# Editing a nanobody against a KTSC domain-containing protein

A surface that mixes oily and charged side chains poses a chemical problem: a binder must cover the oily parts without leaving polar groups cut off from both water and hydrogen-bond partners. This site on a KTSC domain-containing protein from Chitinophaga is such a surface, with aromatic and aliphatic residues lying among acids and lysines.

Target sequence: MTMTTEQYLINITYAGKVLQLPVRIIHEGFFYKICVDIDGTEVSFARDDHNGLRPMNHQKDFEPQFLYLVGKAIQQQRLAYN

Starting nanobody: EVQLVESGGGLVQPGGSLTLSCAASGSTISDYNMAWYRQAPGKKRELVAEIKYGGTTKYMDSVKGRFTISRDNAKNSVYLQMNSLRAEDTAVYYCAARSAYYRNGPPQHWGQGTLVTVSS

Co-folded model of the target and the binder:
């Protein structure tokens, strides 16, 4: 079993402010886990049925539109690397 | 970082009015949910009123109809108009800010507080 980790920063704009958030992507076999650090809180994202990313935890702590933008920014950064 | 300074507290008779002001500096408050909390001696700090960055307000039941929270983003300030004051409103009042991307939870920034005393 091979585990690899990528780490990079994403930028999002919310309520008129630019936020820079650390992202980790952990690959394990056929699966991967995406983790974002938001003010010291680790929020996990997973692929949904529509080839998007959805939060898996802490949904009650953050505004849904904010977490949507975080997921969208992760997808855009991954496309840029490919 | 946001810094918050309250003013306008003082001694007032029952049935009287006060306006509390909260001046913010260090950052704009336009993307913050702003709130007033109060703490009476021996009691837990409690939410009095909140105004979200989009303008929606919420009040504790005992102050509805008597207190009004407002914000002026151009002046980087928040206000609490307190009318029909009662002895039970006596407390230290705190201005507080929570980043707009949080749904709930405690504020990240607090002022020093301003004392309101309602007494004859």
């Amino acid at each position: 079993m091979t585990m690899t980790t990528e780490q990079y920063l994403i930028n999002i704009t919310y309520a008129g402010k630019v936020l820079q958030l650390p992202v980790r992507i952990i690959h394990e076999g056929f699966f991967y886990k995406i983790c974002v650090d938001i003010d010291g809180t680790e929020v996990s994202f997973a692929r949904d049925d529509h080839n998007g990313l959805r939060p898996m935890n802490h949904q009650k702590d953050f505004e849904p539109q904010f977490l949507y933008l975080v997921g969208k920014a992760i997808q855009q950064q991954r496309l840029a690397y490919n | 970082e946001v810094q918050l300074v309250e003013s306008g507290g003082g001694l007032v008779q029952p049935g009287g009015s006060l306006t509390l002001s909260c001046a913010a500096s260090g950052s704009t408050i336009s993307d913050y949910n702003m709130a007033w909390y109060r703490q009476a001696p021996g009691k837990k700090r409690e939410l009095v009123a909140e105004i979200k960055y989009g303008g929606t307000t919420k009040y504790m039941d005992s102050v509805k109809g008597r207190f009004t929270i407002s914000r002026d983003n151009a002046k980087n300030s928040v206000y609490l108009q307190m009318n029909s004051l009662r002895a039970e409103d006596t407390a230290v009042y705190y201005c507080a800010a929570r980043s707009a991307y949080y749904r709930n939870g405690p504020p990240q920034h607090w002022g020093q507080g301003t004392l309101v005393t309602v007494s004859s």

All structures and outcomes were computed rather than measured, with each effect judged by comparing predicted interfaces. Numbering runs sequentially along each chain and follows no antibody scheme.

At the start, the binder's CDR3 loop made most of the contacts. Its Tyr101 lay against target Tyr14, Leu19, Ile38, Asp39, Phe62 and Phe66, and both Tyr101 and Tyr102 hydrogen-bonded to that aspartate. Binder Arg103 and Asn104 followed the target's Lys60 to Pro64 stretch. In CDR1, Asp31 paired with target Lys17, and in CDR2, Tyr53 rested on target Ala15.

Each trial was built on and compared with the template, meaning the best design so far.

## Trial 1: Tyr102Trp

Tyr102Trp was expected to strengthen the complex with the target. Tryptophan kept the hydrogen bond to target Asp39 and the packing against Asp39 and Phe62, and also reached Asp61. Elsewhere in CDR3, binder Gln108 gained a hydrogen bond to Asp39. The larger indole ring probably covered more surface while still offering a donor. This design became the template.

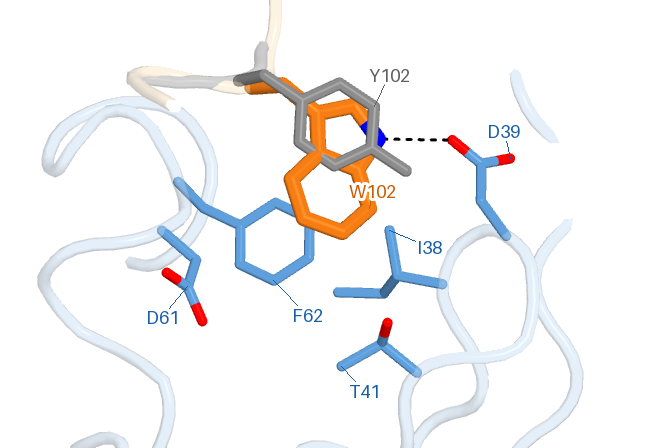
Tyr102Trp, with the old side chain gray, the new one orange, and target residues including Asp39, Asp61 and Phe62 blue. Here and below, any dashes link polar atoms that lie close in one sampled model; the discussion ignores those that don't recur across predictions.

## Trial 2: Trp102Met

My read on Trp102Met was a large predicted loss in affinity. Tryptophan had touched target Asp39, Asp61 and Phe62, whereas the variant could not be placed reliably on the target. Methionine is hydrophobic but has neither a flat ring nor a side-chain donor, and either might have been missed. Trp102 stayed.

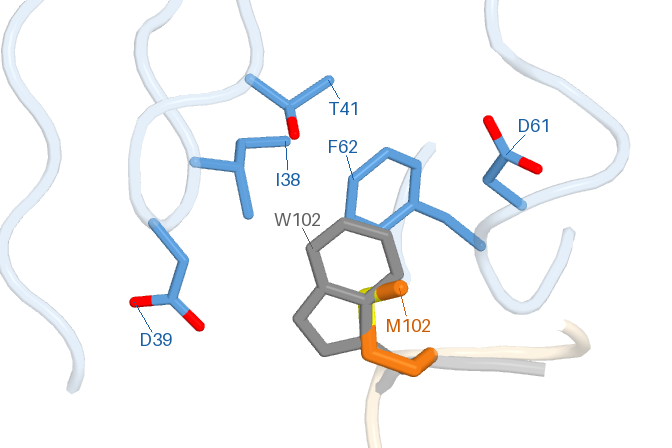
Trp102Met beside target Asp39, Asp61 and Phe62.

## Trial 3: Tyr101Ile, Trp102Ser and Asn104Lys

Introduced together, Tyr101Ile, Trp102Ser and Asn104Lys were a major setback for predicted binding. They removed both rings next to target Asp39 and replaced the asparagine that bonded to the backbone of target Lys60. No dependable bound structure emerged, and the loss could not be assigned to any one edit. None was kept.

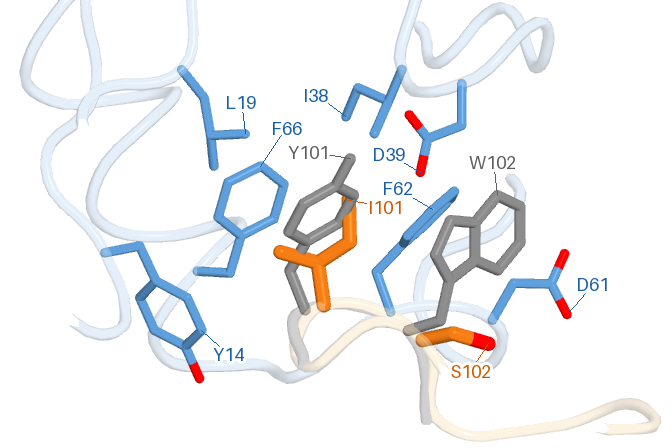
Tyr101Ile and Trp102Ser among target Tyr14, Leu19, Asp39 and Phe62.

## Trial 4: Arg103Gly

I judged Arg103Gly a heavy loser for modelled binding. Arginine had lain along target Asp61, Phe62 and Glu63, its backbone hydrogen-bonded to that of Asp61. Glycine can make such a bond in principle, but the variant had no convincing placement. Lost packing or a floppier loop could have been responsible, and the template stood.

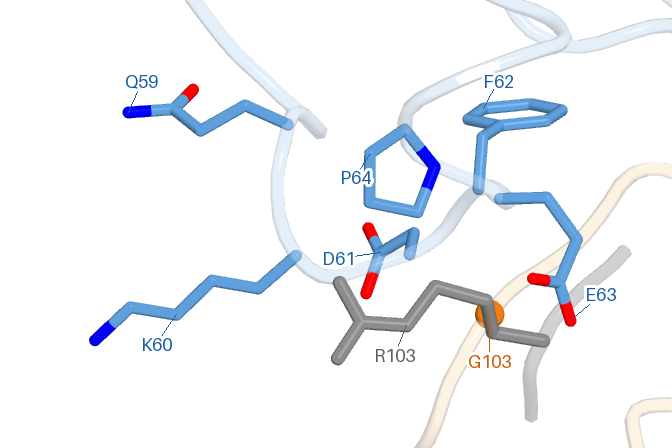
Arg103Gly along target Gln59 to Pro64.

## Trial 5: Tyr101Arg

Checked in silico, Tyr101Arg looked like a downgrade. Arginine formed a salt bridge with target Asp39 and kept the backbone bond to Glu63, but no longer touched Ile38 or Phe62. Binder Gln108 also lost its bond to Asp39. Pairing charges apparently did not repay the loss of a ring in this largely hydrophobic patch, and the edit was dropped.

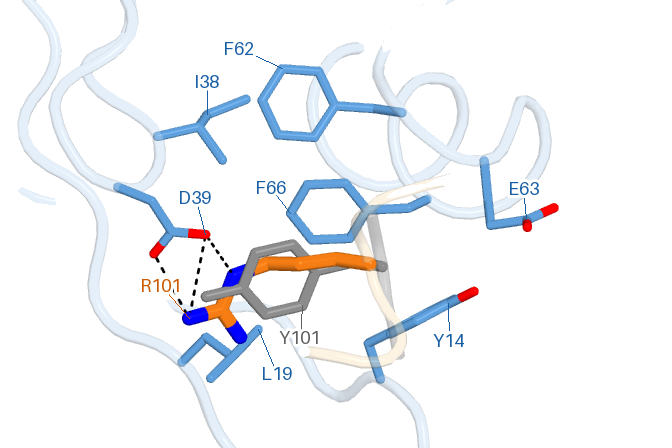
Tyr101Arg among target Tyr14, Ile38, Asp39 and Phe62.

## Trial 6: Trp102Leu

Once Trp102Leu was made, the predicted interaction was undermined. Leucine retained only the contact with target Phe62, giving up Asp61 and both the packing and hydrogen bond at Asp39. Binder Arg103 picked up a contact with target Lys60, seemingly too little to compensate. Hydrophobicity alone appeared insufficient at position 102, and tryptophan remained.

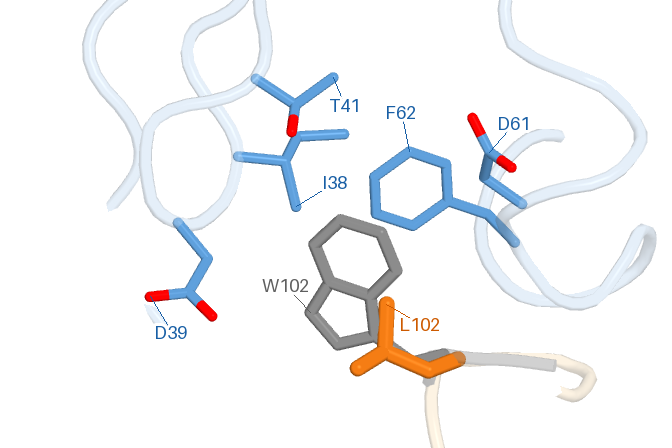
Trp102Leu near target Asp39, Asp61 and Phe62.

## Trial 7: Trp102Ser

Trp102Ser was expected to weaken the complex greatly. No trustworthy arrangement of the chains was found, but serine's hydroxyl, on so short a side chain, was presumably no substitute for a ring spanning target Asp39, Asp61 and Phe62. The edit was discarded. It could have sufficed for the loss in trial 3, although that did not clear the other edits made there.

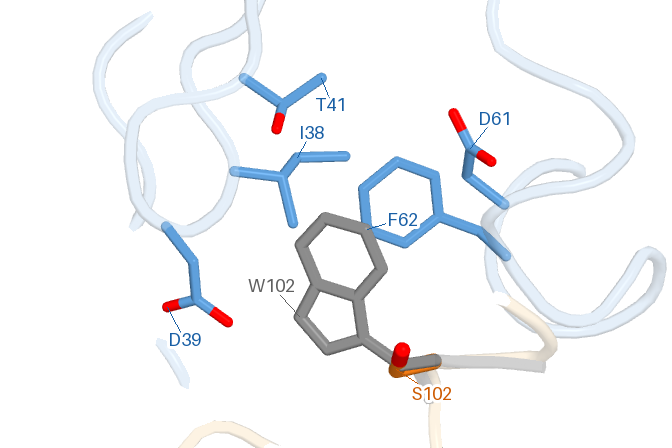
Trp102Ser with target Asp39, Asp61 and Phe62.

## Trial 8: Arg103Asp

I read Arg103Asp as a steep fall in computed affinity. The variant's contacts were too uncertain to interpret. Arginine had packed against the acidic target residues Asp61 and Glu63, however, so a short, negative side chain may have added repulsion as well as losing contact. Arg103 was retained.

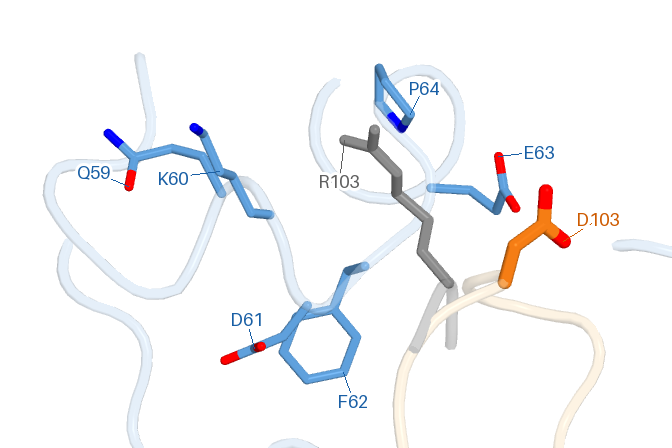
Arg103Asp, overlaid on the template's pose, beside target Asp61, Phe62 and Glu63.

## Trial 9: Tyr32Trp, Tyr101Phe and Arg103Ile

Brought into this binder, Tyr32Trp, Tyr101Phe and Arg103Ile set predicted binding far back. They enlarged a CDR1 residue that only grazed target Lys17, removed a hydroxyl near target Asp39, and put a branched hydrocarbon where arginine had met the acidic stretch. With simultaneous edits and no reliable complex, the cause stayed unresolved. The template was unchanged.

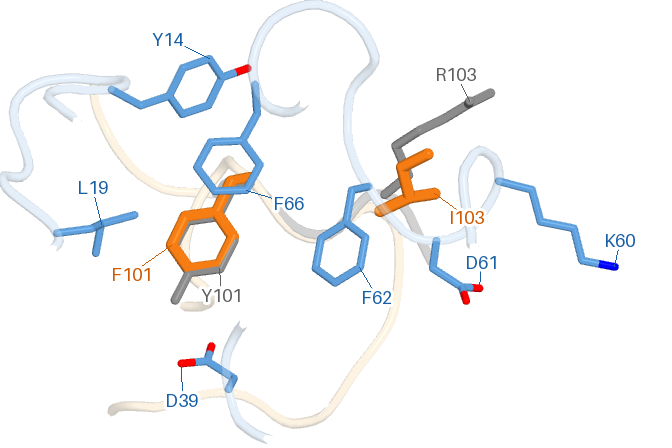
Tyr101Phe and Arg103Ile with target Tyr14, Asp39, Asp61 and Phe62.

## Trial 10: Tyr53Phe, Tyr101Val and Arg103Met

I rated the combination of Tyr53Phe, Tyr101Val and Arg103Met a loser for modelled binding, by a wide margin. The original residues had touched target Ala15, the hydrophobic patch and the acidic stretch, respectively, while the variant found no clear binding position. Losing the ring at 101 or the charge at 103 was a plausible cause, but neither was isolated. All were set aside.

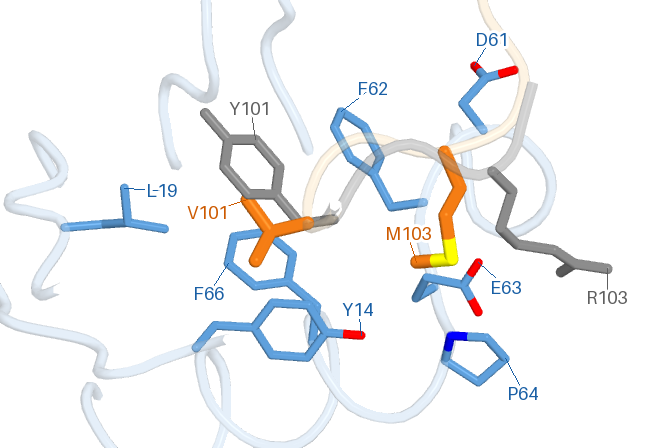
Tyr101Val and Arg103Met, overlaid on the template's pose, near target Tyr14, Leu19, Phe62 and Glu63.

## Trial 11: Gln108Met

Examined computationally, Gln108Met looked like a severe downgrade. Glutamine had hydrogen-bonded to target Asp39, which the similarly sized methionine side chain cannot do. This suggested that the amide mattered, though the variant gave no credible complex in which to check. Gln108 stayed.

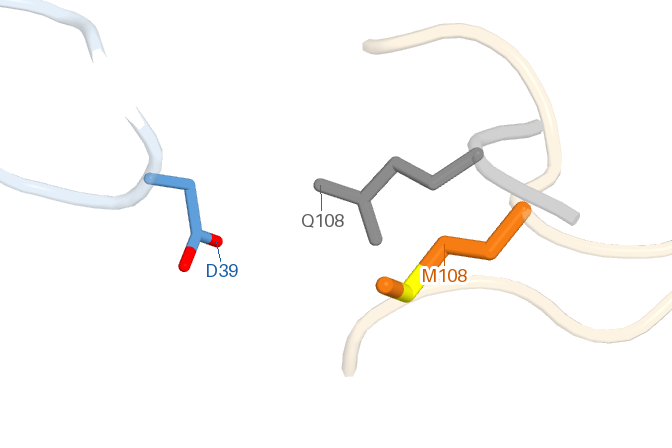
Gln108Met beside target Asp39.

## Trial 12: Tyr101Phe

With Tyr101Phe in place, the modelled interaction was weaker. Phenylalanine kept all of tyrosine's packing partners and the backbone bond to target Glu63, yet target Asp39 lost its hydrogen bonds from both this position and binder Gln108. Because the side chains differ only by a hydroxyl, this pointed to the value of a donor on the ring. The edit was not kept.

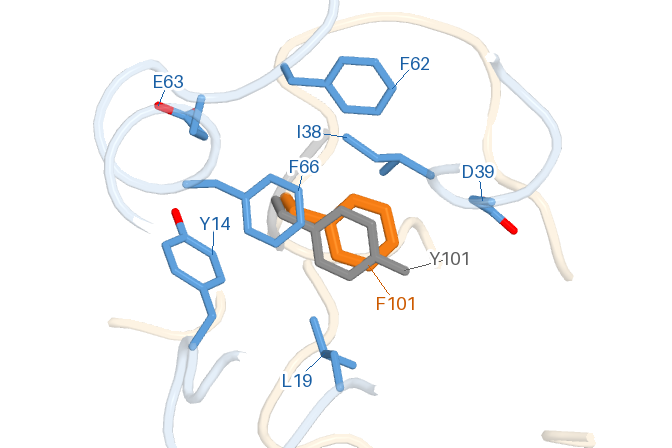
Tyr101Phe among target Tyr14, Leu19, Asp39 and Phe66.

## Trial 13: Asp31Ser

Asp31Ser was expected to make the complex stronger. Serine still rested against target Lys17 but gave up aspartate's salt bridge, and no new contact appeared, so the contacts did not explain the gain. In general, a salt bridge can be worth little once the cost of stripping water from its charges is paid. Ser31 joined Trp102 in the template.

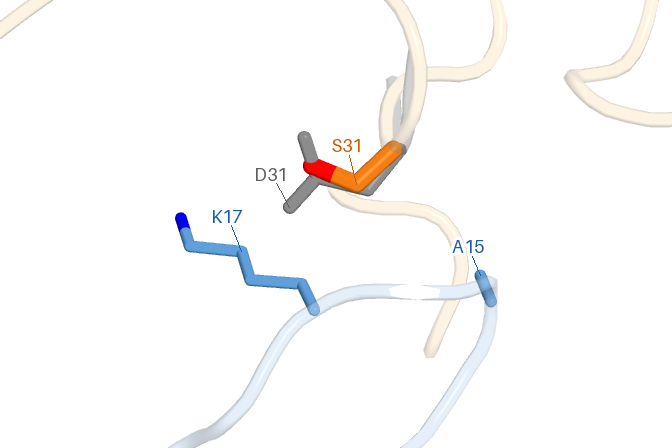
Asp31Ser near target Ala15 and Lys17.

## Trial 14: Gly54Asp, Tyr101Trp and Asn104Gln

My read on Gly54Asp, Tyr101Trp and Asn104Gln together was a gain in predicted affinity. Binder Trp101 traded contact with target Ile38 for Lys17, keeping the hydrogen bond to Asp39 and the backbone bond to Glu63. Binder Gln104 gave up the bond to the backbone of target Lys60, instead packing against that residue and hydrogen-bonding to Asp61. Asp54, in CDR2, made no lasting contact.

Tryptophan fitted the idea of a ring bearing a donor, but no single edit could be credited. All three entered the template.

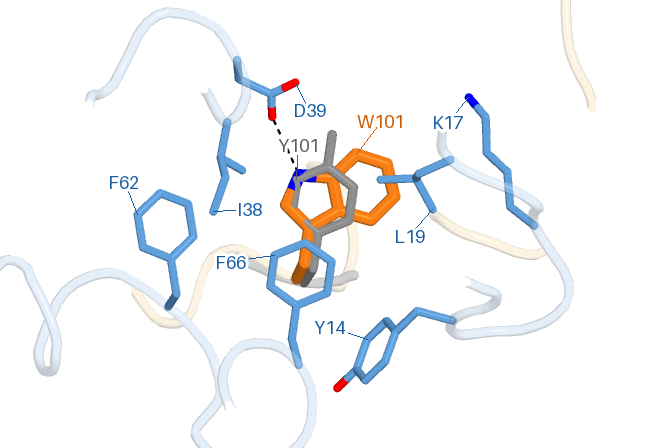
Tyr101Trp among target Tyr14, Lys17, Leu19, Asp39 and Phe62.

## Trial 15: Gln104Ser

Introduced into this template, Gln104Ser was roughly neutral for predicted binding. Serine exchanged glutamine's contacts with target Lys60 and Asp61 for a hydrogen bond to the Lys60 backbone, like the one asparagine had made. The two polar arrangements seemed about equally useful, and Gln104 remained.

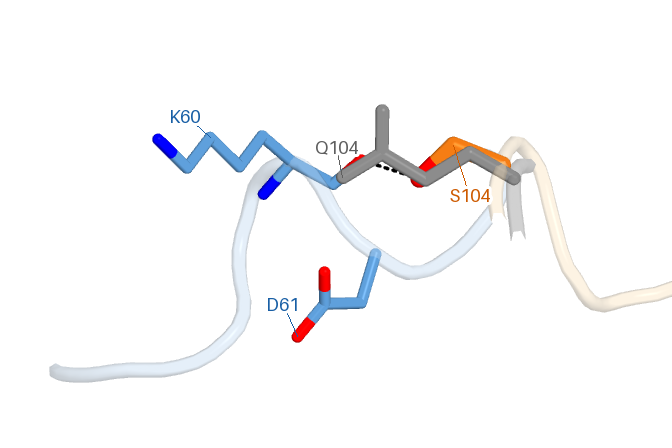
Gln104Ser beside target Lys60 and Asp61.

## Trial 16: Ala100Lys

I called Ala100Lys a big loser for computed binding. This CDR3 alanine had only brushed target Tyr14, Ala15 and Glu63, yet with lysine the binder had no well-defined place on the target. A long, charged side chain may have crowded the interface or been repelled by target Lys17. Ala100 stayed.

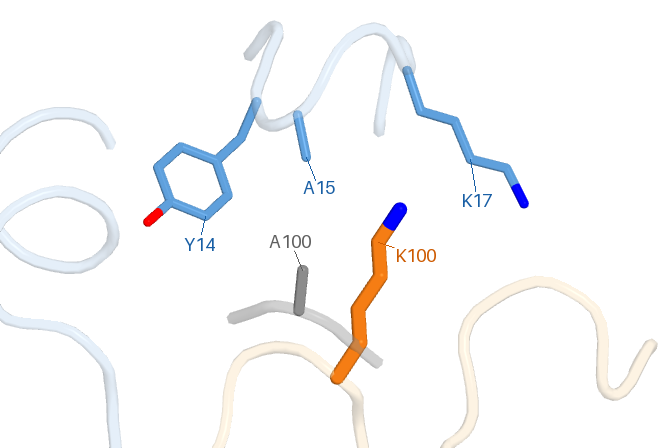
Ala100Lys near target Tyr14, Ala15 and Lys17.

## Trial 17: Arg103Lys

Checked in silico, Arg103Lys looked like a wash. Lysine lost the contact with target Lys60 but preserved the backbone bond to Asp61 and the packing against Phe62 and Glu63. Set beside the glycine and aspartate results, this suggested that a long, positive side chain mattered more than arginine specifically. The template kept arginine.

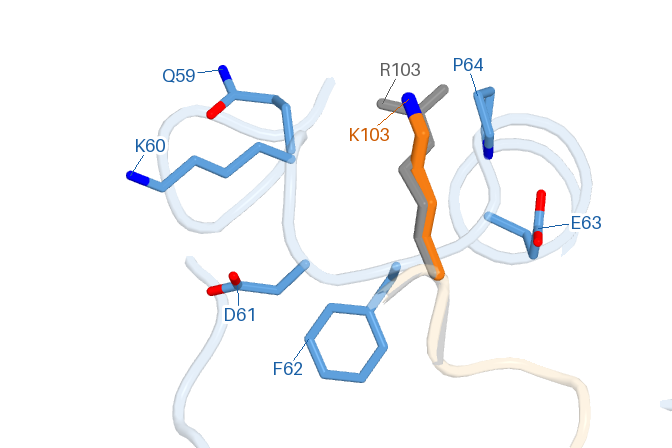
Arg103Lys along target Lys60, Asp61, Phe62 and Glu63.

## Trial 18: Trp101Tyr, Trp102Leu and Gln104Ser

Once Trp101Tyr, Trp102Leu and Gln104Ser were made, the predicted interaction was badly undermined. Tyrosine kept the bond to target Asp39 but lost Lys17, leucine touched only target Phe62, and serine bonded to the backbone of target Lys60 in place of Asp61. Leucine had been harmful alone and serine neutral, making leucine a likely contributor, though its share was unknown. None was carried forward.

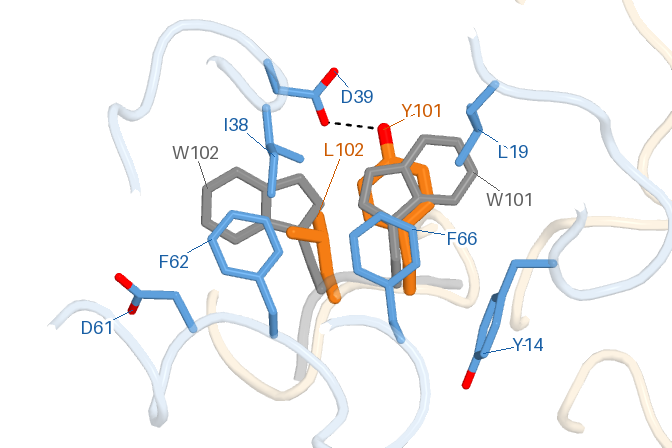
Trp101Tyr and Trp102Leu among target Tyr14, Asp39, Asp61 and Phe62.

## The design with Asp31Ser, Gly54Asp, Tyr101Trp, Tyr102Trp and Asn104Gln

The template from trial 14 was the best overall. It was predicted to bind far better than the starting nanobody, with moderate confidence in the modelled interface.

Final sequence: EVQLVESGGGLVQPGGSLTLSCAASGSTISSYNMAWYRQAPGKKRELVAEIKYDGTTKYMDSVKGRFTISRDNAKNSVYLQMNSLRAEDTAVYYCAARSAWWRQGPPQHWGQGTLVTVSS

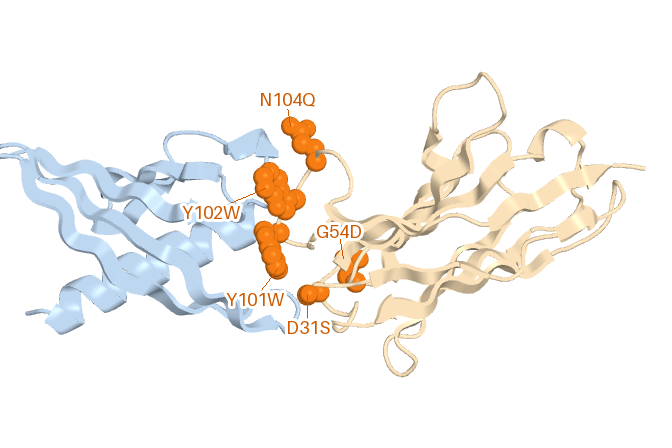
The whole final complex, with the target pale blue, the binder pale orange and side chains that differ from the start as orange spheres.

## What this target wants from a binder

The predictions favored an interface carried by CDR3, with binder positions 101, 102 and 108 all hydrogen-bonding to target Asp39. At 101 and 102 they preferred aromatic rings bearing a donor: tryptophan or tyrosine at 101, against the hydrophobic patch, and tryptophan at 102. Glutamine suited 108. Position 103 did best with arginine or lysine along the acidic stretch, while 104 accepted either glutamine or serine. Outside CDR3, serine was preferred to aspartate at 31, and the contribution of Asp54 remained unknown.

The predictions argued against giving up the ring or donor at 101 or 102, and against glycine or aspartate at 103, methionine at 108 and lysine in place of the small Ala100. They also gave no reason to chase salt bridges for their own sake, since one appeared in a design that fared worse and another vanished from a design that fared better.